Recognition of a RelE/ParE family toxin by a helical minibinder

A protein surface that mixes exposed aromatic rings, charged side chains and the edge of a β-strand poses several chemical problems at once. A partner has to cover the nonpolar patches, complement the charges and offer hydrogen bonds to the backbone, all from one folded frame. Here the surface belongs to a type II toxin-antitoxin system toxin of the RelE/ParE family, and the partner is a two-helix minibinder of 68 residues. Every verdict on binding below is computed from predicted structures, and neither structures nor outcomes are measured.

Target sequence: MIEGNNPSYDIIWDHSAKEDLRLIFEFNKSKFSNEFAQKINIEIYEVVGNIVFLKQWQKDEILGEPYRRIVVRHYKVIYRISDNKTIRILMVFDVRQDPSKYKLE

Starting binder sequence: SEEEEKRRKKLQELKNKLVKNYDQGKDLAIEILKEAGASQEEIQEFRATYDEKLQKALDKLEKKMEAQ

Predicted complex (target, then binder):
Amino acid sequence: MIEGNNPSYDIIWDHSAKEDLRLIFEFNKSKFSNEFAQKINIEIYEVVGNIVFLKQWQKDEILGEPYRRIVVRHYKVIYRISDNKTIRILMVFDVRQDPSKYKLE
Amino acid sequence: SEEEEKRRKKLQELKNKLVKNYDQGKDLAIEILKEAGASQEEIQEFRATYDEKLQKALDKLEKKMEAQ
Repeated sequence: MIEGNNPSYDIIWDHSAKEDLRLIFEFNKSKFSNEFAQKINIEIYEVVGNIVFLKQWQKDEILGEPYRRIVVRHYKVIYRISDNKTIRILMVFDVRQDPSKYKLE
Repeated sequence: SEEEEKRRKKLQELKNKLVKNYDQGKDLAIEILKEAGASQEEIQEFRATYDEKLQKALDKLEKKMEAQ
């Protein structure tokens, strides 16, 4: 018997999070390589695809409720649980950036 | 048994959900690769790598279900 979260939740990527991924890919490709940029983005996609199976959706300490976060390498993926079993991916933030840019509209 | 059938159906539901979530990520990733000018060969390599990760995630899920 499986105990824990019900994985019926749908993942929805908000436009802003998609743009974050584009910028991250372009930056890593330019600074390092195409192979590295792909590896990083694959790791982010994999983590997001598994969010619904986590036993706990960890609160983001800086943004506060209702925001959740998961960390992959030096990136934070910010999400929230919305109505009707939807998880919205809101932002992918490089934690090495200026902290003042860590905000949601 | 009735319990085995319930577990099998639940496992299939979880697998279907995992595939759906991974496919969304795959479609987005391919969109980004195309926008960045990736060749057909690069896109095919990405698909292979990504599909391998999906398969590993499915195997892990099935293994977790068997241990319970």

In the starting model, the binder's first helix makes most of the contacts. Its K17 and K20 pair with target D10 at the strand, and its E31 and E35 pair with target R22. Binder L28, I32, L33 and A36 cover a patch that includes target W13, L21 and F25. From the second helix, F46, T49, Y50 and K53 gather around target I42. Each trial makes substitutions in the best binder so far, called the parent. Target residues are always marked as such, and all others are the binder's.

Trial 1. Swapping in E62→K is predicted to leave an about equally good binder. Position 62, on the second helix, has no lasting contact with the target as either glutamate or lysine, which probably explains why reversing its charge matters so little. The starting design remains the parent.

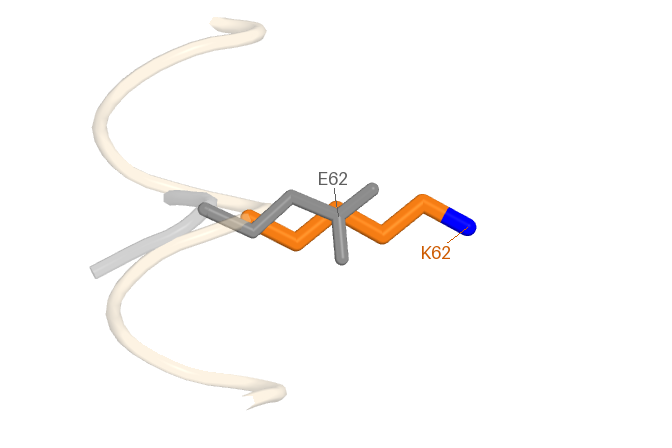
The E62→K site, with the old side chain in gray and the new one in orange; target residues, blue in these close-ups, are too distant to appear here. Here and below, any dashes link polar atoms that lie close in one sampled model; a bond that most other predictions lack is treated as absent in the text.

Trial 2. For the variant with G25→A and E42→Q, the predicted strength of binding grows. Glycine 25 only grazes target Y45, whereas the alanine methyl group rests against it, although L28 loses its own contact there. On the second helix, E42 gives up a hydrogen bond to target N34, and the glutamine merely brushes target N34 and Q38. Alanine may fill a small gap and steady the first helix, but the trial does not separate the two substitutions. Both are carried forward.

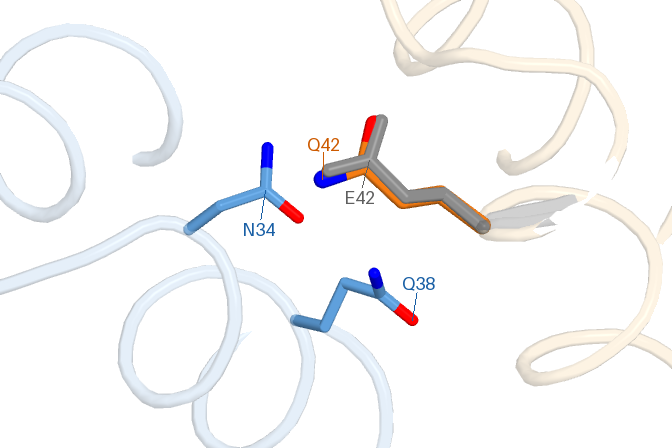
E42→Q beside target N34 and Q38.

Trial 3. When E35→H and F46→N are introduced into the parent, modelled binding is greatly weakened. Histidine does not keep the salt bridge from position 35 to target R22, and the bridge from E31 disappears too. Asparagine 46 still meets target I42, but offers a small polar amide in place of a broad nonpolar ring. Either loss could account for the result, and the parent is retained.

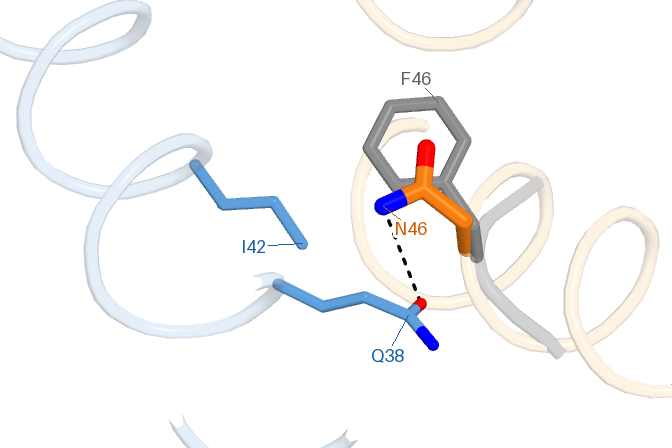
F46→N with target Q38 and I42.

Trial 4. With F46→R alone, the binder is expected to grip the target far less well. The phenylalanine lies against target I42, but the arginine variant cannot be placed with confidence, so its contacts are unknown. A reasonable inference is that a flexible, charged side chain is a poor partner for this hydrocarbon surface. F46 stays.

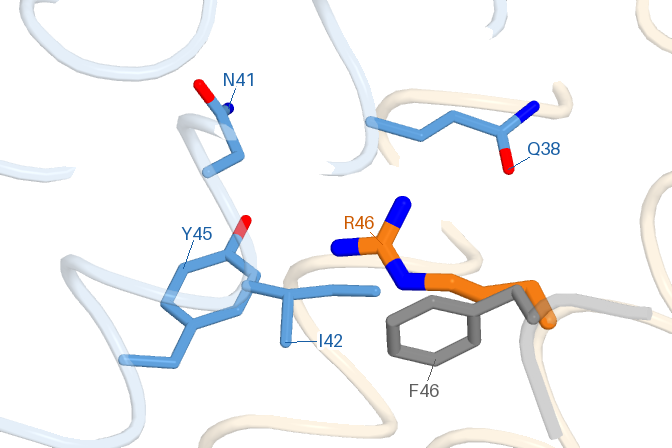
F46→R with target Q38, N41, I42 and Y45.

Trial 5. Together, K20→E and Q42→M push predicted binding essentially nowhere. The salt bridge from K20 to target D10 gives way to two neighbouring negative charges, and K17 loses its hydrogen bonds to the target backbone. Methionine 42, meanwhile, settles against target N34 and Q38 more fully than glutamine does. A loss and a gain may cancel, or both may be small. Neither substitution is kept.

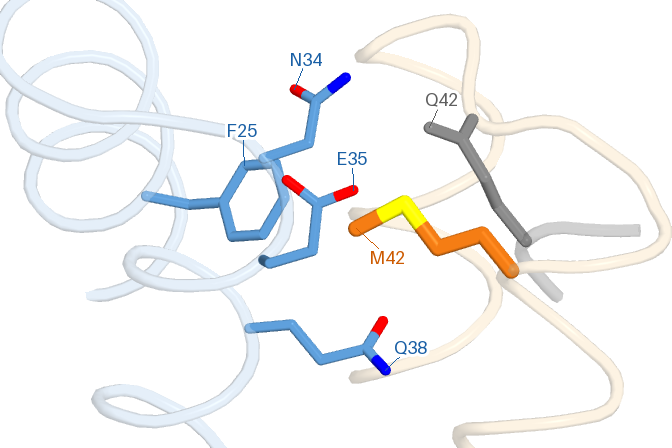
Q42→M among target F25, N34, E35 and Q38.

Trial 6. Swapping in K20→Y and Q24→W leaves a weaker binder in the prediction. Tyrosine 20 forfeits the salt bridge to target D10 and finds no stable replacement. Tryptophan 24 reaches target W13 and K18, where glutamine only skims target I11, but A25 loses its contact with target Y45. The added aromatic surface apparently fails to repay what is disturbed, and the parent stands.

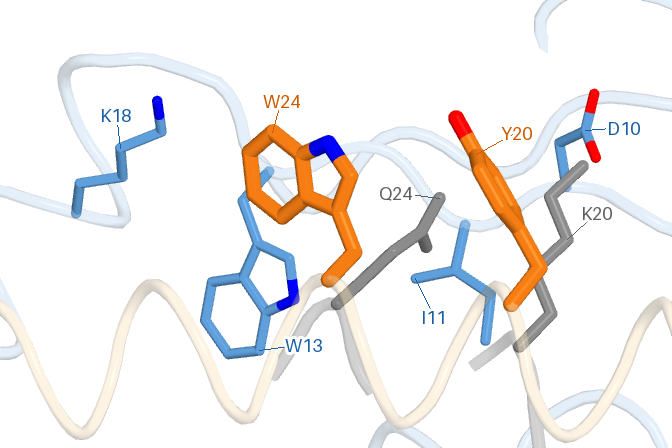
Q24→W and K20→Y with target D10, I11, W13 and K18.

Trial 7. For the variant with L18→W and A25→L, computed binding strength shrinks sharply. Leucine 18 touches target F53, and tryptophan extends that contact to target G49 and V52. Leucine 25 meets target W13 instead of target Y45, while K17 loses contacts with target P7 and Y9. The extra bulk may keep the first helix from seating along the target, though neither substitution can be blamed alone. Both are dropped.

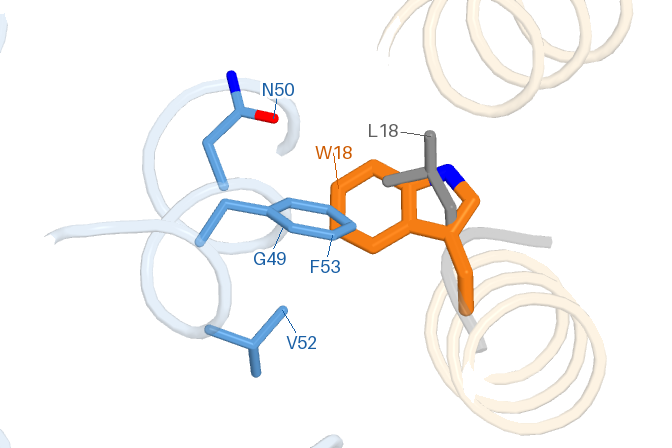
L18→W with target G49, N50, V52 and F53.

Trial 8. When K53→N is introduced, predicted binding is left essentially unchanged. Lysine lies across target I42 and E46. The shorter asparagine keeps only the latter contact and adds a hydrogen bond there, which looks like an even exchange. The parent keeps K53.

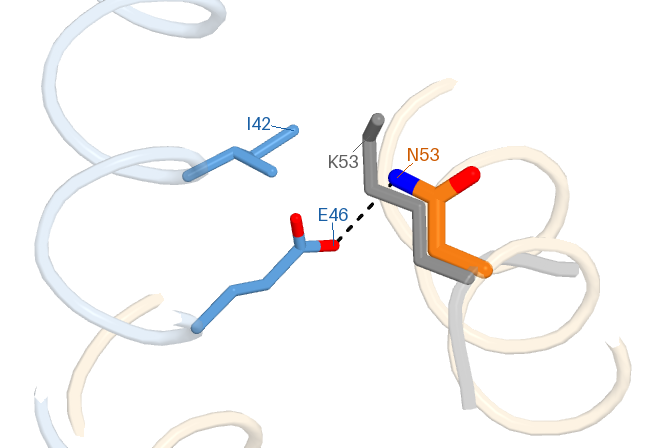
K53→N beside target I42 and E46.

Trial 9. With Y22→F, the binder is predicted to grip the target better. The tyrosine, on the first helix, touches target E46 and G49 and hydrogen-bonds to target N50, while phenylalanine retains only the contact with target G49. Nearby, N21 gains a hydrogen bond to the backbone of target Y9, as K17 trades its backbone hydrogen bonds for packing against target D10. A hydroxyl group must shed water to enter an interface, and its bond here may not repay that cost; removing it may also let the helix settle differently. This variant becomes the parent.

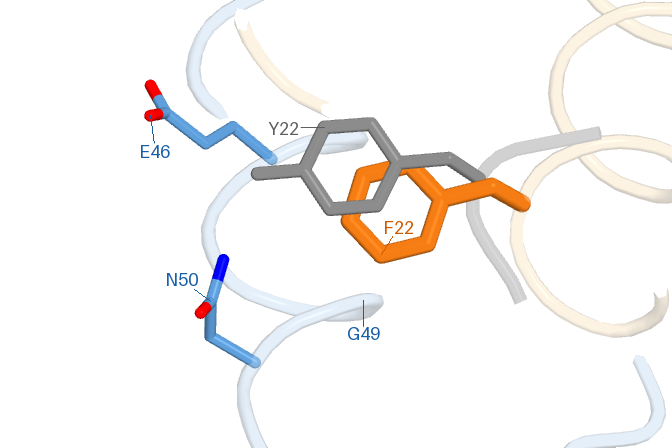
Y22→F with target E46, G49 and N50.

Trial 10. The pair N21→F and F46→V pushes modelled binding steeply downward. Asparagine 21 hydrogen-bonds to the backbone of target Y9 and I11, which a phenyl ring cannot do. The ring instead touches target I11, Y45, V48, G49 and F53, and the binder shifts on the target. Valine 46 keeps the contact with target Q38 but no longer reaches target I42. The new nonpolar contacts seem a poor trade for these losses, and the parent is unchanged.

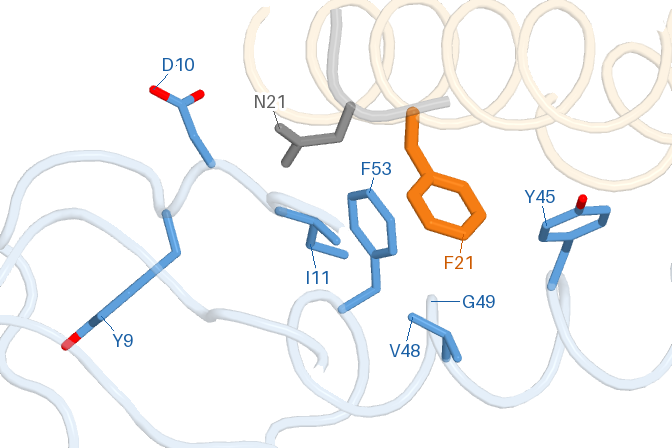
N21→F with target Y9, D10, I11, Y45, V48, G49 and F53.

Trial 11. Swapping in A36→D and Q42→Y is expected to leave a much weaker binder. Aspartate stays against target F25 and replaces alanine's backbone hydrogen bond to target K29 with a salt bridge. Tyrosine 42 hydrogen-bonds to target Q38 and the backbone of target N34, where glutamine makes only slight contact. These apparent gains do not explain the result, although a carboxylate held against an aromatic ring may be costly. Neither substitution is adopted.

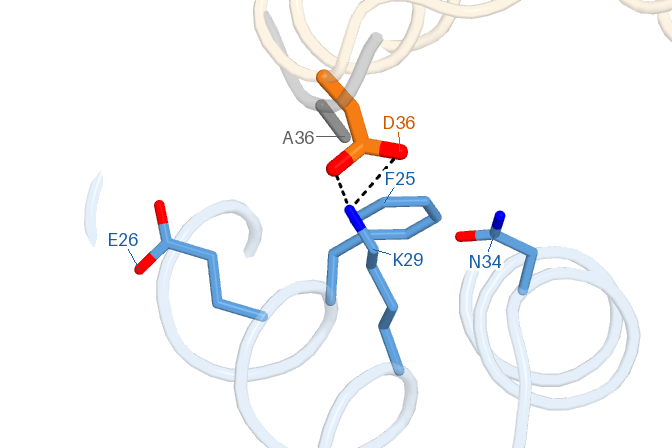
A36→D with target F25, E26, K29 and N34.

Trial 12. For the variant with L33→F and Q42→W, the predicted strength of binding falls a long way. Phenylalanine keeps leucine's contacts with target F25 and Q38 and adds target N41. Tryptophan lies on target E35 and Q38, replacing glutamine's light touch on target N34. The binder's own E35 stops packing against target R22. Two large rings beside target Q38 may crowd this end of the interface, but the contacts give no clear cause. The parent is retained.

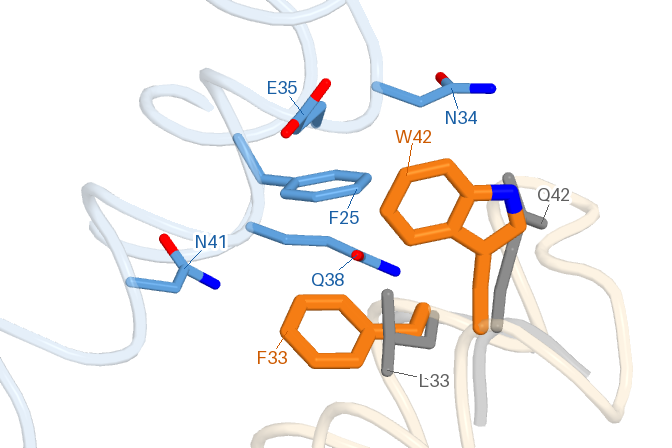
L33→F and Q42→W with target F25, N34, E35, Q38 and N41.

Trial 13. When K17→R and A25→V enter the parent, computed binding is greatly weakened. Arginine preserves the salt bridge to target D10 and bonds to the backbone of target S8, but lacks lysine's packing against target Y9 and D10. Valine presses on target W13 and Y45, which alanine only grazes in this parent. Since leucine at 25 also belongs to a much poorer variant, the space may suit nothing larger than a methyl group, though neither case isolates that position. Both substitutions are discarded.

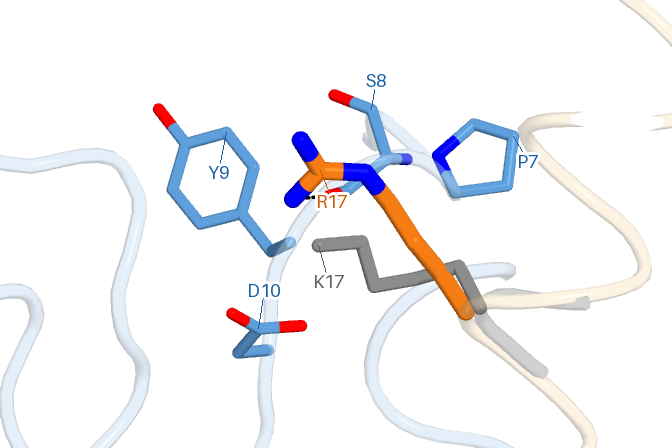
K17→R alongside target P7, S8, Y9 and D10.

Trial 14. With Y50→M, the modelled grip on the target is far worse. Methionine actually makes fuller contact with target Y45 than the tyrosine does, so the direct contacts do not explain the loss. F46 does lose its contact with target Q38, suggesting that the ring at 50 may help position its neighbour one helical turn away. Y50 stays.

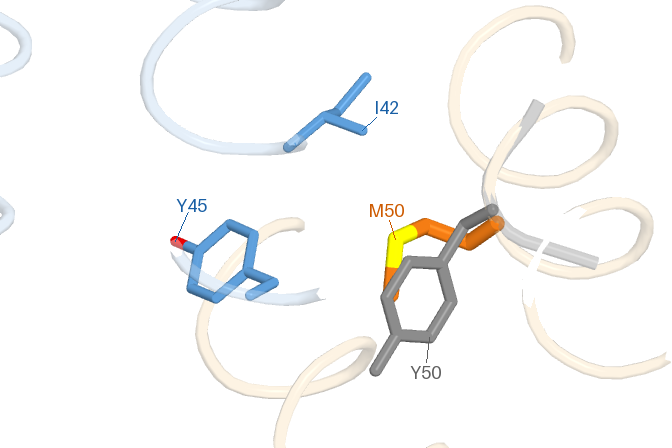
Y50→M beside target I42 and Y45.

Trial 15. Combining L33→W and A57→R drives predicted binding far downward. Tryptophan retains leucine's contacts with target F25 and Q38 and adds a hydrogen bond to target N34. Arginine bonds to target N50, which alanine scarcely reaches. The binder shifts, however, and N21 loses its bond to the backbone of target Y9. The local gains seem to come at the expense of the fit along the strand, and the parent stands.

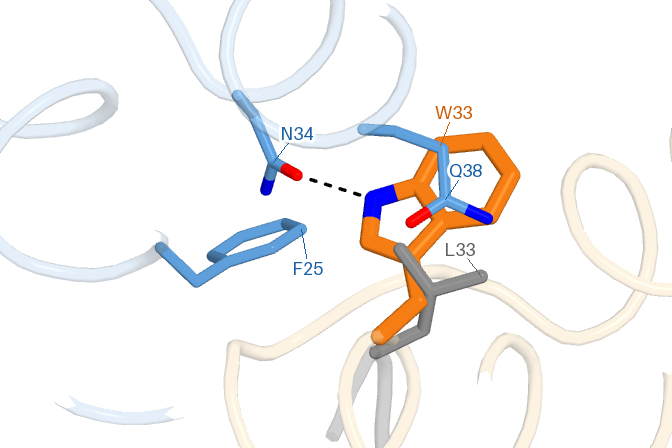
L33→W with target F25, N34 and Q38.

Trial 16. Swapping in A29→G and G37→A is predicted to yield a stronger binder. Without its methyl group, position 29 has only slight contact with target Y45, but A25 now rests against target W13 and Y45, and Y50 also closes on target Y45. Position 37, in the loop between the helices, makes no lasting target contact before or after. Glycine may allow a closer approach, or alanine may stiffen the loop, and the trial cannot apportion the credit. Both are carried forward.

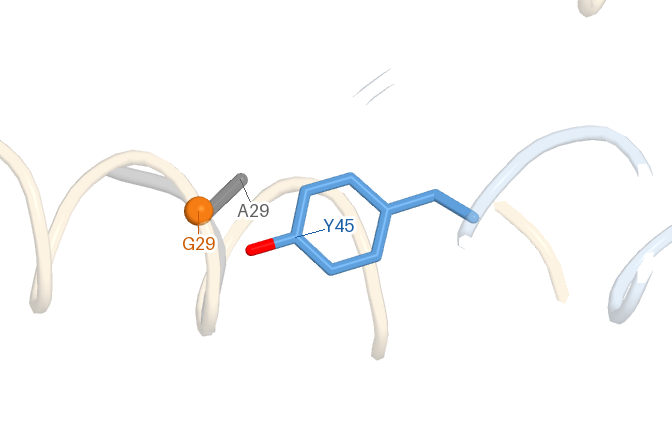
A29→G beside target Y45.

The best design overall is that of trial 16, which carries Y22→F, G25→A, A29→G, G37→A and E42→Q. It is predicted to bind far better than the starting design, and its interface is modelled with confidence.

Final binder sequence: SEEEEKRRKKLQELKNKLVKNFDQAKDLGIEILKEAAASQEQIQEFRATYDEKLQKALDKLEKKMEAQ

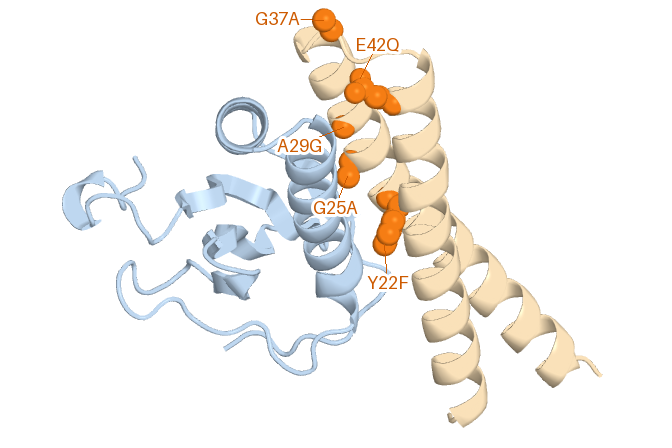
The whole final complex, with the target in pale blue, the binder in pale orange and the side chains that differ from the start as orange spheres.

Along the target's strand, the predictions favor polar complementarity. Binder N21 and Q24 hydrogen-bond to the target backbone, and K17 and K20 pair with target D10, although K20 can be replaced in at least one combination. Beside them, phenylalanine is preferred to tyrosine at 22, over target G49. Facing target W13 and Y45, the favored designs keep the helix surface low, with alanine at 25 and glycine at 29. Nonpolar L28, I32, L33 and A36 cover the patch formed by target W13, L21 and F25, while E31 and E35 answer the charge of target R22.

On the second helix, the predictions favor aromatic rings at 46 and 50, near target I42 and Y45, and single substitutions support both. Position 53 accepts lysine or asparagine, and position 62 either charge. The choices to avoid, on the less certain evidence of paired substitutions, are side chains larger than alanine at 25, large rings at 18, 21, 24, 33 or 42, a carboxylate at 36 and loss of the acid at 35. In these models, the target favors a close fit that preserves its backbone hydrogen bonds and aromatic partners over extra contacts won by added bulk.